# Fitting an antibody to a Bacillus ArsR-type domain

An arginine, with its long reach and positive charge, stands on a helix in the middle of this binding site. The target is an HTH arsR-type domain-containing protein from Bacillus, possibly just one domain of it, and the binder is an antibody Fv.

Target sequence: MTNVFYMELNDLNHELERSAEILRVLAHPVRLQIVHQLVRKQTLNVTELQQILTLPQSTVSQHLHKMRNHKVLSHERKGTEVFYRVDDKQVKQALYVLMG

Starting antibody: VH: EVQLVQSGAEVKKPGESLKISCKGSGYSITEYTTGWVRQMPGEGLEWLGIIEPVLGTKKYSPSFQGQVTISVDKSINTAYLHWSSLKASDTAMYFCARDLENFFSEGGGSDTFSPWGQGTLVTVSS VL: EIQMTQSPSTLSASVGDRVTITCRASQSVREYLAWYQQKPGKAPKLLIYKASSLQSGVPSRFSASGSGTEFTLTISGLQPDDFATYYCQQYFLPILAFGQGTKVEIK

Folding the sequences together gives this model.
């Protein structure tokens, strides 16, 4: 009884911490733009994001690094290029609410 | 039925202001990107710009940046194209169009457009 | 800004003909290419999106292919309703661009 109740509260706390983490990572206009473009174009590499956003490579890479480290983005290597994508439904839903 | 109905033809003089409208029905303008296209007499299609829903983020073609303003009135489901001072070179047919996809769908909008308004002919002459 | 070049500018064809229109981009647009049809005095109509996907309600005689910088629109068995001007449009980069158009005329 007590152990089951404790586990349910602990699970909720972990989910709230993840949700807060996602919101903190999305709390930047460049990172919102990156997520938006990845949702629209499915996958993009750094060079393509530079062109779409008209930003320096170092700036785009810095934000991609942060988003990847917090698992807001995933990546796939295709030849010599790394392509990024958004697979997390929470991230996509958060974008839609904020852009809505 | 999803439709965009544009305001009627205009005949203006250089230096006058003008605001043409594009009223959406069968959908909410707050859920779809709206775009504007110019077609000069006997010529092809040219993108003017788009306005995304909610925040009203606008993206203009560099050729038109600063020459026209795109806006939306959500309360009457209407988009606008506005000139503060018309030039003879603004004589053209102007179309509005809706993004094919809902901005909030899984794809986040497409930047392709269907349906289109019927067009508004703007004539600017002395 | 991406330059879109269509060829030919004009073509003459007869009902029943197979016609092919080409669109070339100055740099890769991947598969983010659409095709529109416009008849005189009318608004454009979307035919193809994502390089090859047929829009709902568009006859199956229309098809398209390509990726990167080279794209084609094909009409197999041209009908009287198909005499119009056709435009390609890239939508990979945020500054959208149309080709200059290809007019399909009755021979």
């Amino acid at each position: 009884m007590t152990n089951v109740f404790y586990m349910e509260l602990n699970d909720l706390n972990h989910e709230l911490e993840r949700s807060a983490e996602i919101l903190r990572v999305l709390a930047h206009p460049v990172r919102l733009q990156i997520v938006h473009q990845l949702v629209r174009k499915q996958t993009l590499n750094v060079t393509e994001l530079q062109q779409i956003l008209t930003l320096p490579q170092s700036t785009v890479s810095q934000h991609l690094h942060k988003m990847r480290n917090h698992k807001v983005l995933s990546h796939e290597r295709k030849g010599t290029e790394v392509f990024y994508r958004v697979d997390d439904k929470q991230v996509k839903q958060a974008l839609y609410v904020l852009m809505g | 039925e999803v439709q965009l109905v544009q305001s009627g033809a205009e005949v203006k003089k250089p230096g006058e202001s003008l605001k043409i409208s594009c009223k959406g029905s069968g959908y909410s303008i707050t859920e779809y990107t709206t775009g504007w296209v110019r077609q000069m007499p006997g010529e092809g299609l040219e993108w003017l710009g788009i306005i995304e829903p909610v925040l009203g983020t606008k993206k203009y073609s560099p050729s038109f940046q600063g020459q026209v303003t795109i806006s939306v009135d959500k309360s009457i489901n209407t988009a606008y194209l506005h000139w503060s001072s018309l030039k003879a070179s603004d004589t053209a047919m102007y179309f509005c169009a809706r993004d094919l996809e809902n901005f909030f769908s899984e794809g986040g909008g497409s930047d392709t457009f269907s349906p289109w308004g019927q067009g508004t002919l703007v004539t600017v002459s002395s | 800004e991406i330059q879109m070049t269509q060829s030919p500018s004009t073509l003459s064809a007869s009902v029943g003909d197979r016609v092919t229109i080409t669109c070339r981009a100055s740099q890769s647009v991947r598969e983010y290419l659409a095709w529109y049809q416009q008849k005189p005095g009318k608004a454009p109509k979307l035919l193809i999106y994502k390089a090859s996907s047929l829009q709902s309600g568009v006859p199956s005689r229309f098809s398209a292919s390509g990726s990167g910088t080279e794209f084609t629109l094909t009409i197999s068995g041209l009908q009287p309703d198909d005499f119009a001007t056709y435009y390609c449009q890239q939508y990979f980069l945020p500054i959208l661009a149309f080709g200059q158009g290809t007019k399909v005329e009755i021979k």

All structures and binding effects here come from computation and would have to be checked by experiment. Antibody residues carry H: or L: for the heavy or light chain and are numbered sequentially along each, while target residues have no prefix.

That arginine is R40. At the start, CDR-H3 meets it and the C-terminal residues Y96, M99 and G100, while the light chain covers K41, T43, L44, E48, Q51 and I52. Each variant is built on the best design so far, called the baseline, and compared with it.

## CDR-L3 and CDR-H2

What happens with L:F92K, which puts a lysine in place of a ring lying against K41, L44 and E48? The variant scores below the baseline. It has no reliably modelled binding arrangement, so its contacts are unknown. Lysine could in principle pair with E48, but it probably gives up useful nonpolar surface and brings a like charge near K41.

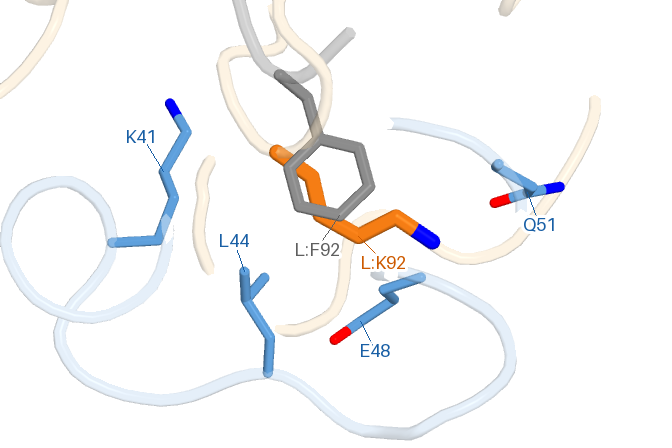
L:F92K is shown with K41, L44, E48 and Q51, with the old side chain gray, the new one orange and target residues blue. Only one of the repeated predictions is pictured each time, with dashes for its possible hydrogen bonds; some don't hold up in repeat predictions, and the text doesn't count them.

Nearby, L:P94 rests against I52, so how does the smaller side chain of L:P94A fare? The replacement is predicted to be harmful. Again the complex cannot be modelled with confidence. Proline restricts the backbone as well as offering nonpolar surface, and alanine may leave the loop less well shaped.

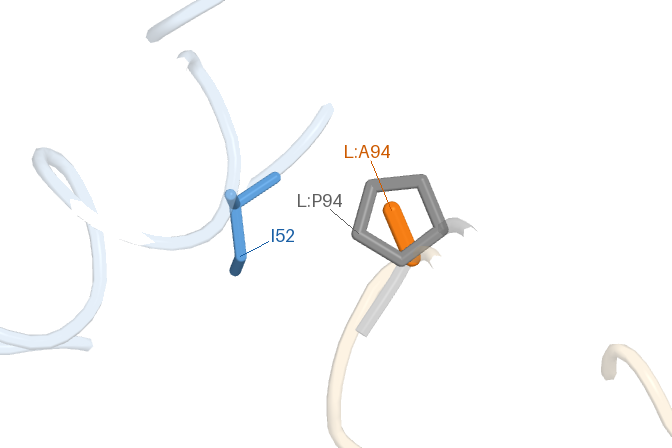
L:P94A is shown beside target I52.

In CDR-H2, H:K59 only grazes Q37. What does the branched, nonpolar side chain of H:K59L do here? It is expected to reduce affinity. No dependable picture of the complex emerges, and the faint original contact does not explain the loss.

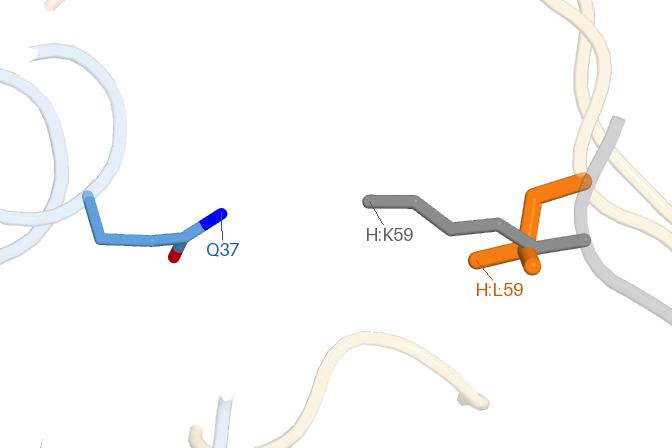
H:K59L is shown beside target Q37.

And H:K59M, which offers Q37 an unbranched side chain closer to lysine in shape? This variant scores far below the baseline, also without a trustworthy model. Both replacements remove a charge, which may matter for solvation or local antibody structure, though the contacts cannot confirm it. The starting design remains the baseline.

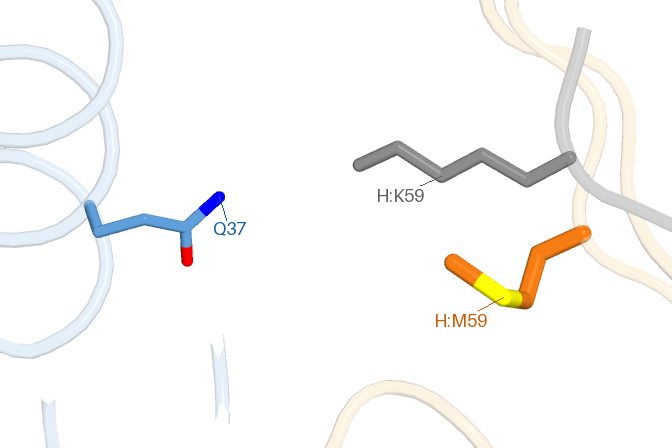
H:K59M is shown beside target Q37.

## Around R40 and E48

H:S110 in CDR-H3 makes only glancing contact with R40. What follows when H:S110G removes its side chain? The replacement is predicted to be helpful and enters the baseline. Glycine still only brushes R40, but H:D99 gains a salt bridge to that arginine and H:E106 settles against V39 and K92, while the backbone hydrogen bond from H:G108 to R40 disappears. Glycine's conformational freedom probably lets the loop sit differently.

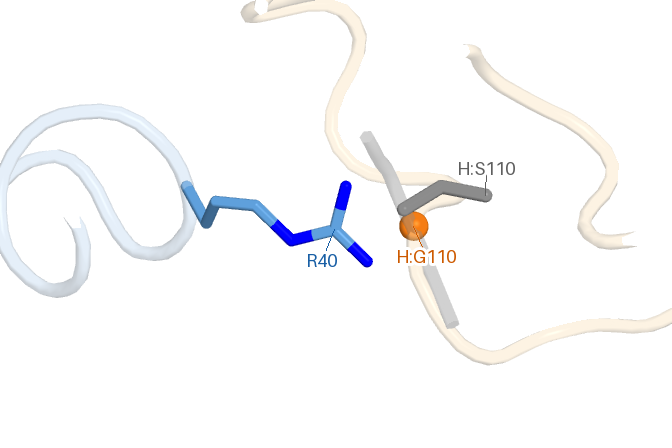
H:S110G is shown beside target R40.

How does H:G110R compare, with a long side chain where that glycine skims R40? It scores below the baseline. The new arginine touches R40, bringing positive charges together, and both the H:D99 salt bridge and a hydrogen bond from L:R30 to T43 are lost. Repulsion and reduced loop freedom are plausible causes, and the glycine stays.

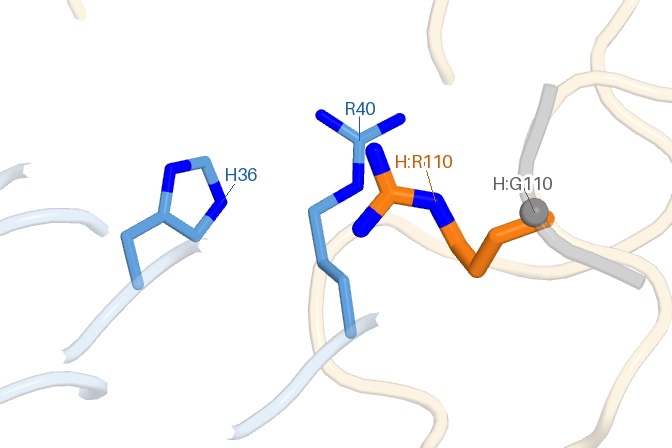
H:G110R is shown with target H36 and R40.

In CDR-L1, L:R30 forms a salt bridge with E48 and hydrogen bonds to both the backbone and side chain of T43. What is the effect of L:R30K? It is predicted to be harmless, scoring about level with the baseline, which keeps its arginine. Lysine retains the salt bridge and the backbone bond, so the bond to the T43 side chain appears dispensable here.

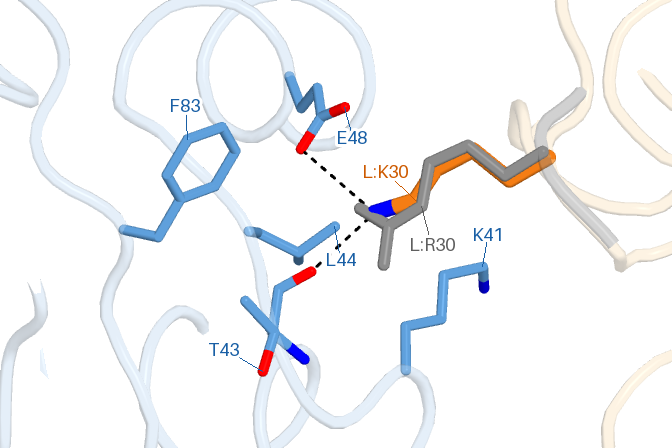
L:R30K is shown with target K41, T43, L44, E48 and F83.

## CDR-H3 and the C-terminal helix

H:F104 lies across Y96, M99 and G100. What happens when H:F104V trades its ring for a compact branched group? The variant is expected to enhance affinity and becomes the baseline. Valine reaches the same target residues, while H:F103 gains contact with M99 and H:E106 gains a hydrogen bond to Y96. The smaller group may cover this patch while leaving its neighbours room to fit.

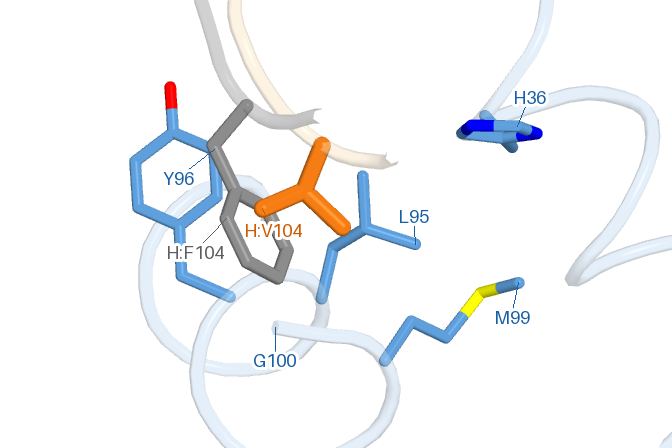
H:F104V is shown with target H36, L95, Y96, M99 and G100.

Next door, H:S105 lightly brushes V39 and R40, so what does the rigid ring of H:S105P bring? The prediction is that it is harmful. Proline sits more firmly against both residues, and H:F103 gains L95 and G100. However, H:V104 shifts from M99 and G100 toward V39, and H:F103 loses its backbone hydrogen bond to H36. The local gain seems to pull the loop out of a better arrangement.

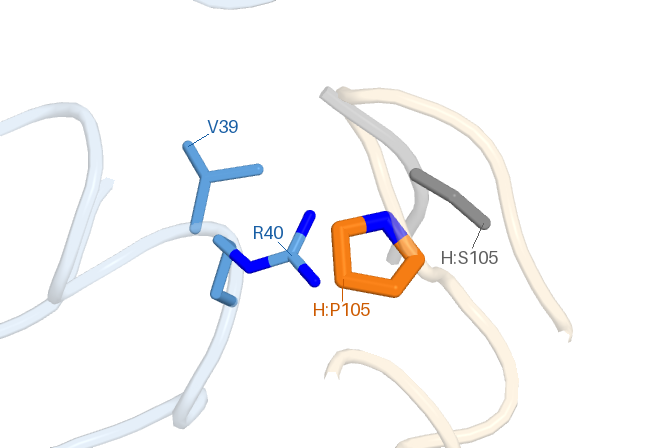
H:S105P is shown with target V39 and R40.

## Nonpolar contacts in both chains

H:V54 touches M99, and L:F92 lies against K41, L44 and E48. How do H:V54F and L:F92H perform together? The pair scores far below the baseline. The new phenylalanine reaches H36 and L95 as well as M99, while histidine hydrogen-bonds to E48 but leaves K41 and L44. CDR-H3 loses backbone hydrogen bonds to H36 and R40, although it gains one to Q42. Either crowding of that loop or lost light-chain packing could be responsible, and this variant cannot separate them.

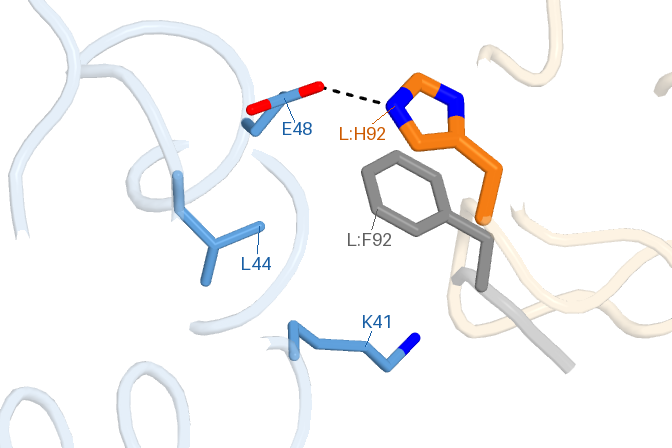
L:F92H is shown with target K41, L44 and E48.

With CDR-H3 now altered, what does L:P94A do to the proline's contact with I52 and to the design? It is expected to reduce affinity. Alanine still touches I52, and H:L55 gains contact with M99, but H:V104 leaves G100 and hydrogen bonds from H:F103 to R40 and H:E106 to Y96 vanish. These distant changes suggest that proline helps set how the whole antibody sits.

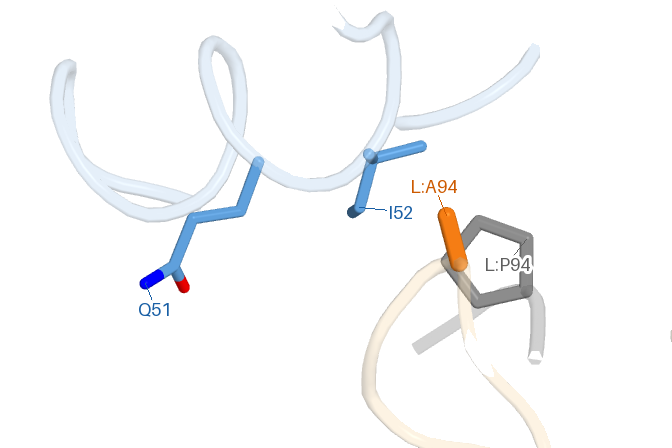
L:P94A is shown with target Q51 and I52.

Does a hydroxyl make a difference, with L:P94S replacing the same proline beside I52? This variant also falls below the baseline. Serine keeps the I52 contact and hydrogen-bonds to the Q51 backbone, and H:K59 bonds to the I52 backbone. Yet the same CDR-H3 contacts disappear as with alanine, so new hydrogen bonds apparently do not substitute for proline's shape.

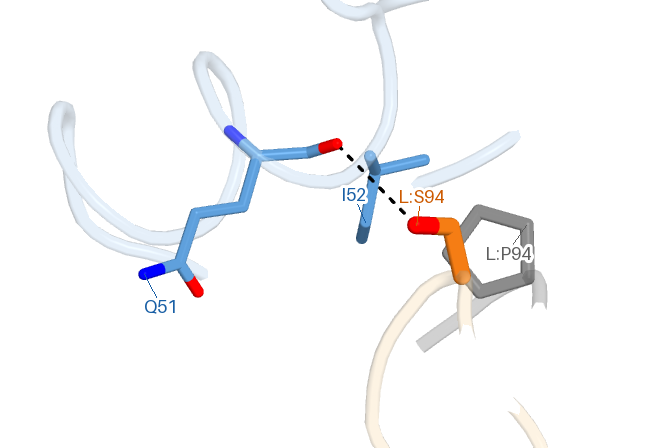
L:P94S is shown with target Q51 and I52.

## The CDR-H3 loop and its light-chain neighbours

H:D99 forms a salt bridge with R40, and the H:N102 backbone hydrogen-bonds to the same arginine. What comes of combining H:D99T and H:N102Q? The variant scores above the baseline, and both replacements are carried forward.

Threonine has no lasting target contact, and glutamine only grazes Y96. Elsewhere, H:V104 gains L95 and the H:G110 backbone bonds to R40, while hydrogen bonds from H:E106 to Y96 and L:Y91 to K41 are lost. The loop may be better seated, with H:D111 still supplying a negative partner for R40, but neither replacement can be credited alone.

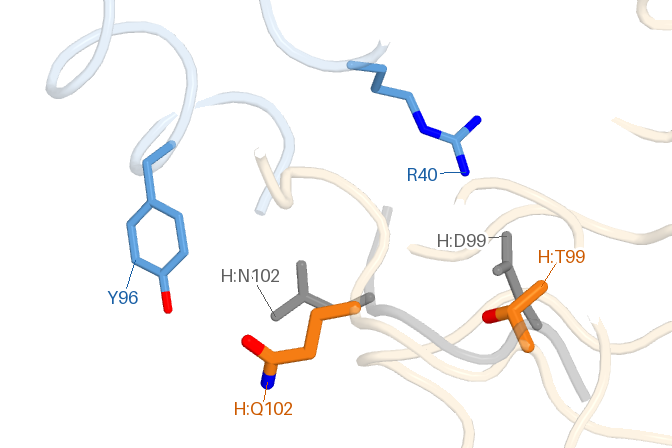
H:N102Q and H:D99T are shown with target R40 and Y96.

L:P94 still rests against I52 in this baseline, so how does L:P94A fare here? Once more it is predicted to be harmful. This time alanine makes no steady contact with the target. The preference for proline persists across different versions of CDR-H3, consistent with a role in shaping CDR-L3.

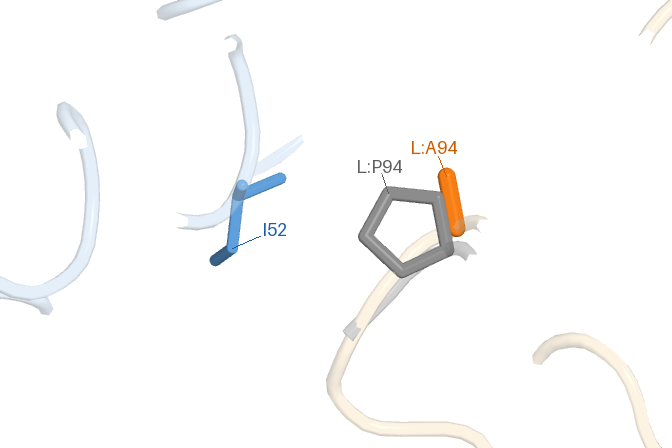
L:P94A is shown beside target I52.

L:R30 engages E48 and the T43 backbone, while L:F92 now spans K41, L44, E48 and I52. What results from L:R30K together with L:F92V? The combination is expected to reduce affinity sharply, and its placement on the target is uncertain. Because L:R30K alone changed little on an earlier baseline, suspicion falls on the loss of the broad ring, although the replacements may also interact.

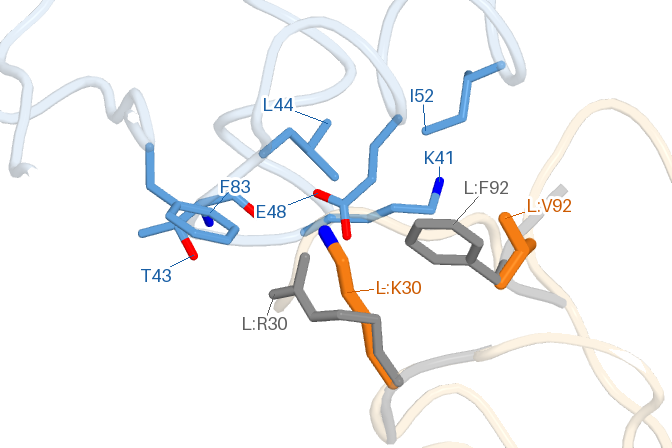
L:R30K and L:F92V, laid onto the earlier design's pose, are shown with target K41, T43, L44, E48, I52 and F83.

H:V104 covers L95, Y96, M99 and G100, and H:S105 skims V39 and R40. How does the loop respond to H:V104L with H:S105G? The variant scores below the baseline. Leucine gains H36 but loses M99, while glycine remains in faint contact with V39 and R40. The longer side chain may fit less well, or glycine may loosen the loop; their effects are not separated.

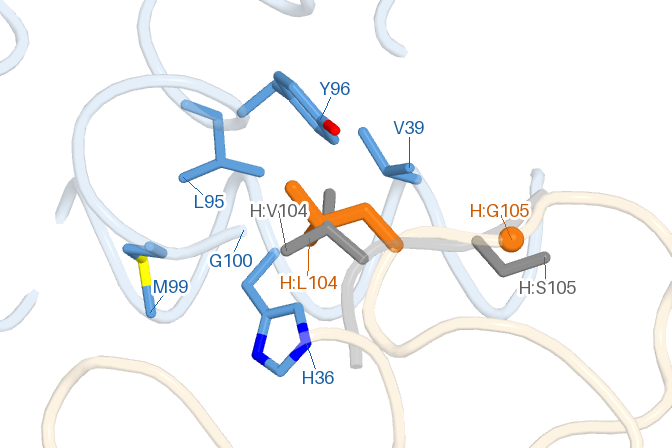
H:V104L and H:S105G are shown with target H36, V39, L95, Y96, M99 and G100.

What about L:R30G, which removes the side chain that pairs with E48 and bonds to the T43 backbone? It is predicted to be very harmful, and no convincing model of the complex results. Since lysine was tolerated earlier, a long, positively charged side chain is probably what this position needs.

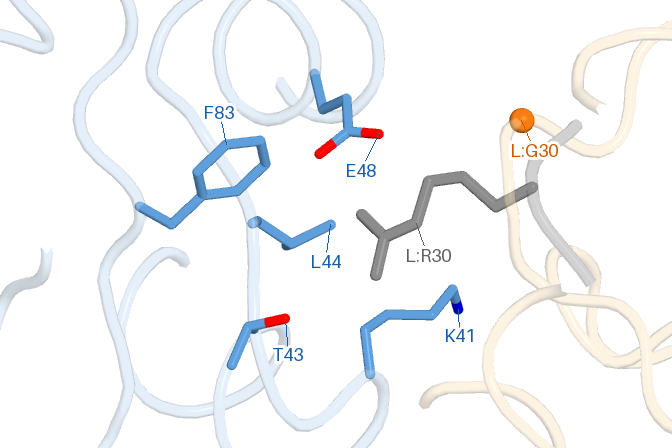
L:R30G is shown with target K41, T43, L44, E48 and F83.

## What the target wants

The best design carries H:D99T, H:N102Q, H:F104V and H:S110G. It scores far above the starting antibody, and its interface is modelled with confidence.

Best design: VH: EVQLVQSGAEVKKPGESLKISCKGSGYSITEYTTGWVRQMPGEGLEWLGIIEPVLGTKKYSPSFQGQVTISVDKSINTAYLHWSSLKASDTAMYFCARTLEQFVSEGGGGDTFSPWGQGTLVTVSS VL: EIQMTQSPSTLSASVGDRVTITCRASQSVREYLAWYQQKPGKAPKLLIYKASSLQSGVPSRFSASGSGTEFTLTISGLQPDDFATYYCQQYFLPILAFGQGTKVEIK

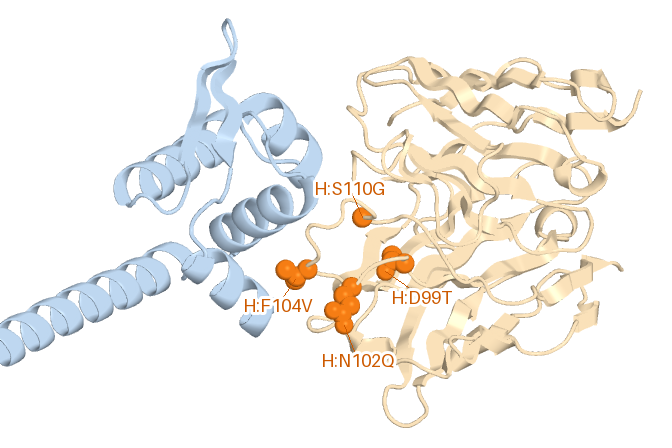
The whole final complex has the target in pale blue, the antibody in pale orange and the side chains that differ from the start as orange spheres.

In the light chain, the predictions favor keeping a long positive side chain at L:30 for E48 and T43, phenylalanine at L:92 across K41, L44, E48 and I52, and proline at L:94 beside I52. L:Y32 against K41 and L:L93 against Q51 and I52 complete this surface, though neither was varied.

In CDR-H3, they favor a compact valine at H:104 against L95, Y96, M99 and G100, glycine at H:110 beside R40, and the combination of H:T99 and H:Q102. The unvaried H:F103 covers H36 and M99, while acidic H:E106 and H:D111 pair with K92 and R40.

The predictions argue against arginine at H:110 near R40, proline at H:105, leucine or methionine at H:59, and giving up the light chain's key ring, proline or positive charge. An added contact is a poor guide here, since several variants gain one locally while disturbing the fit of CDR-H3.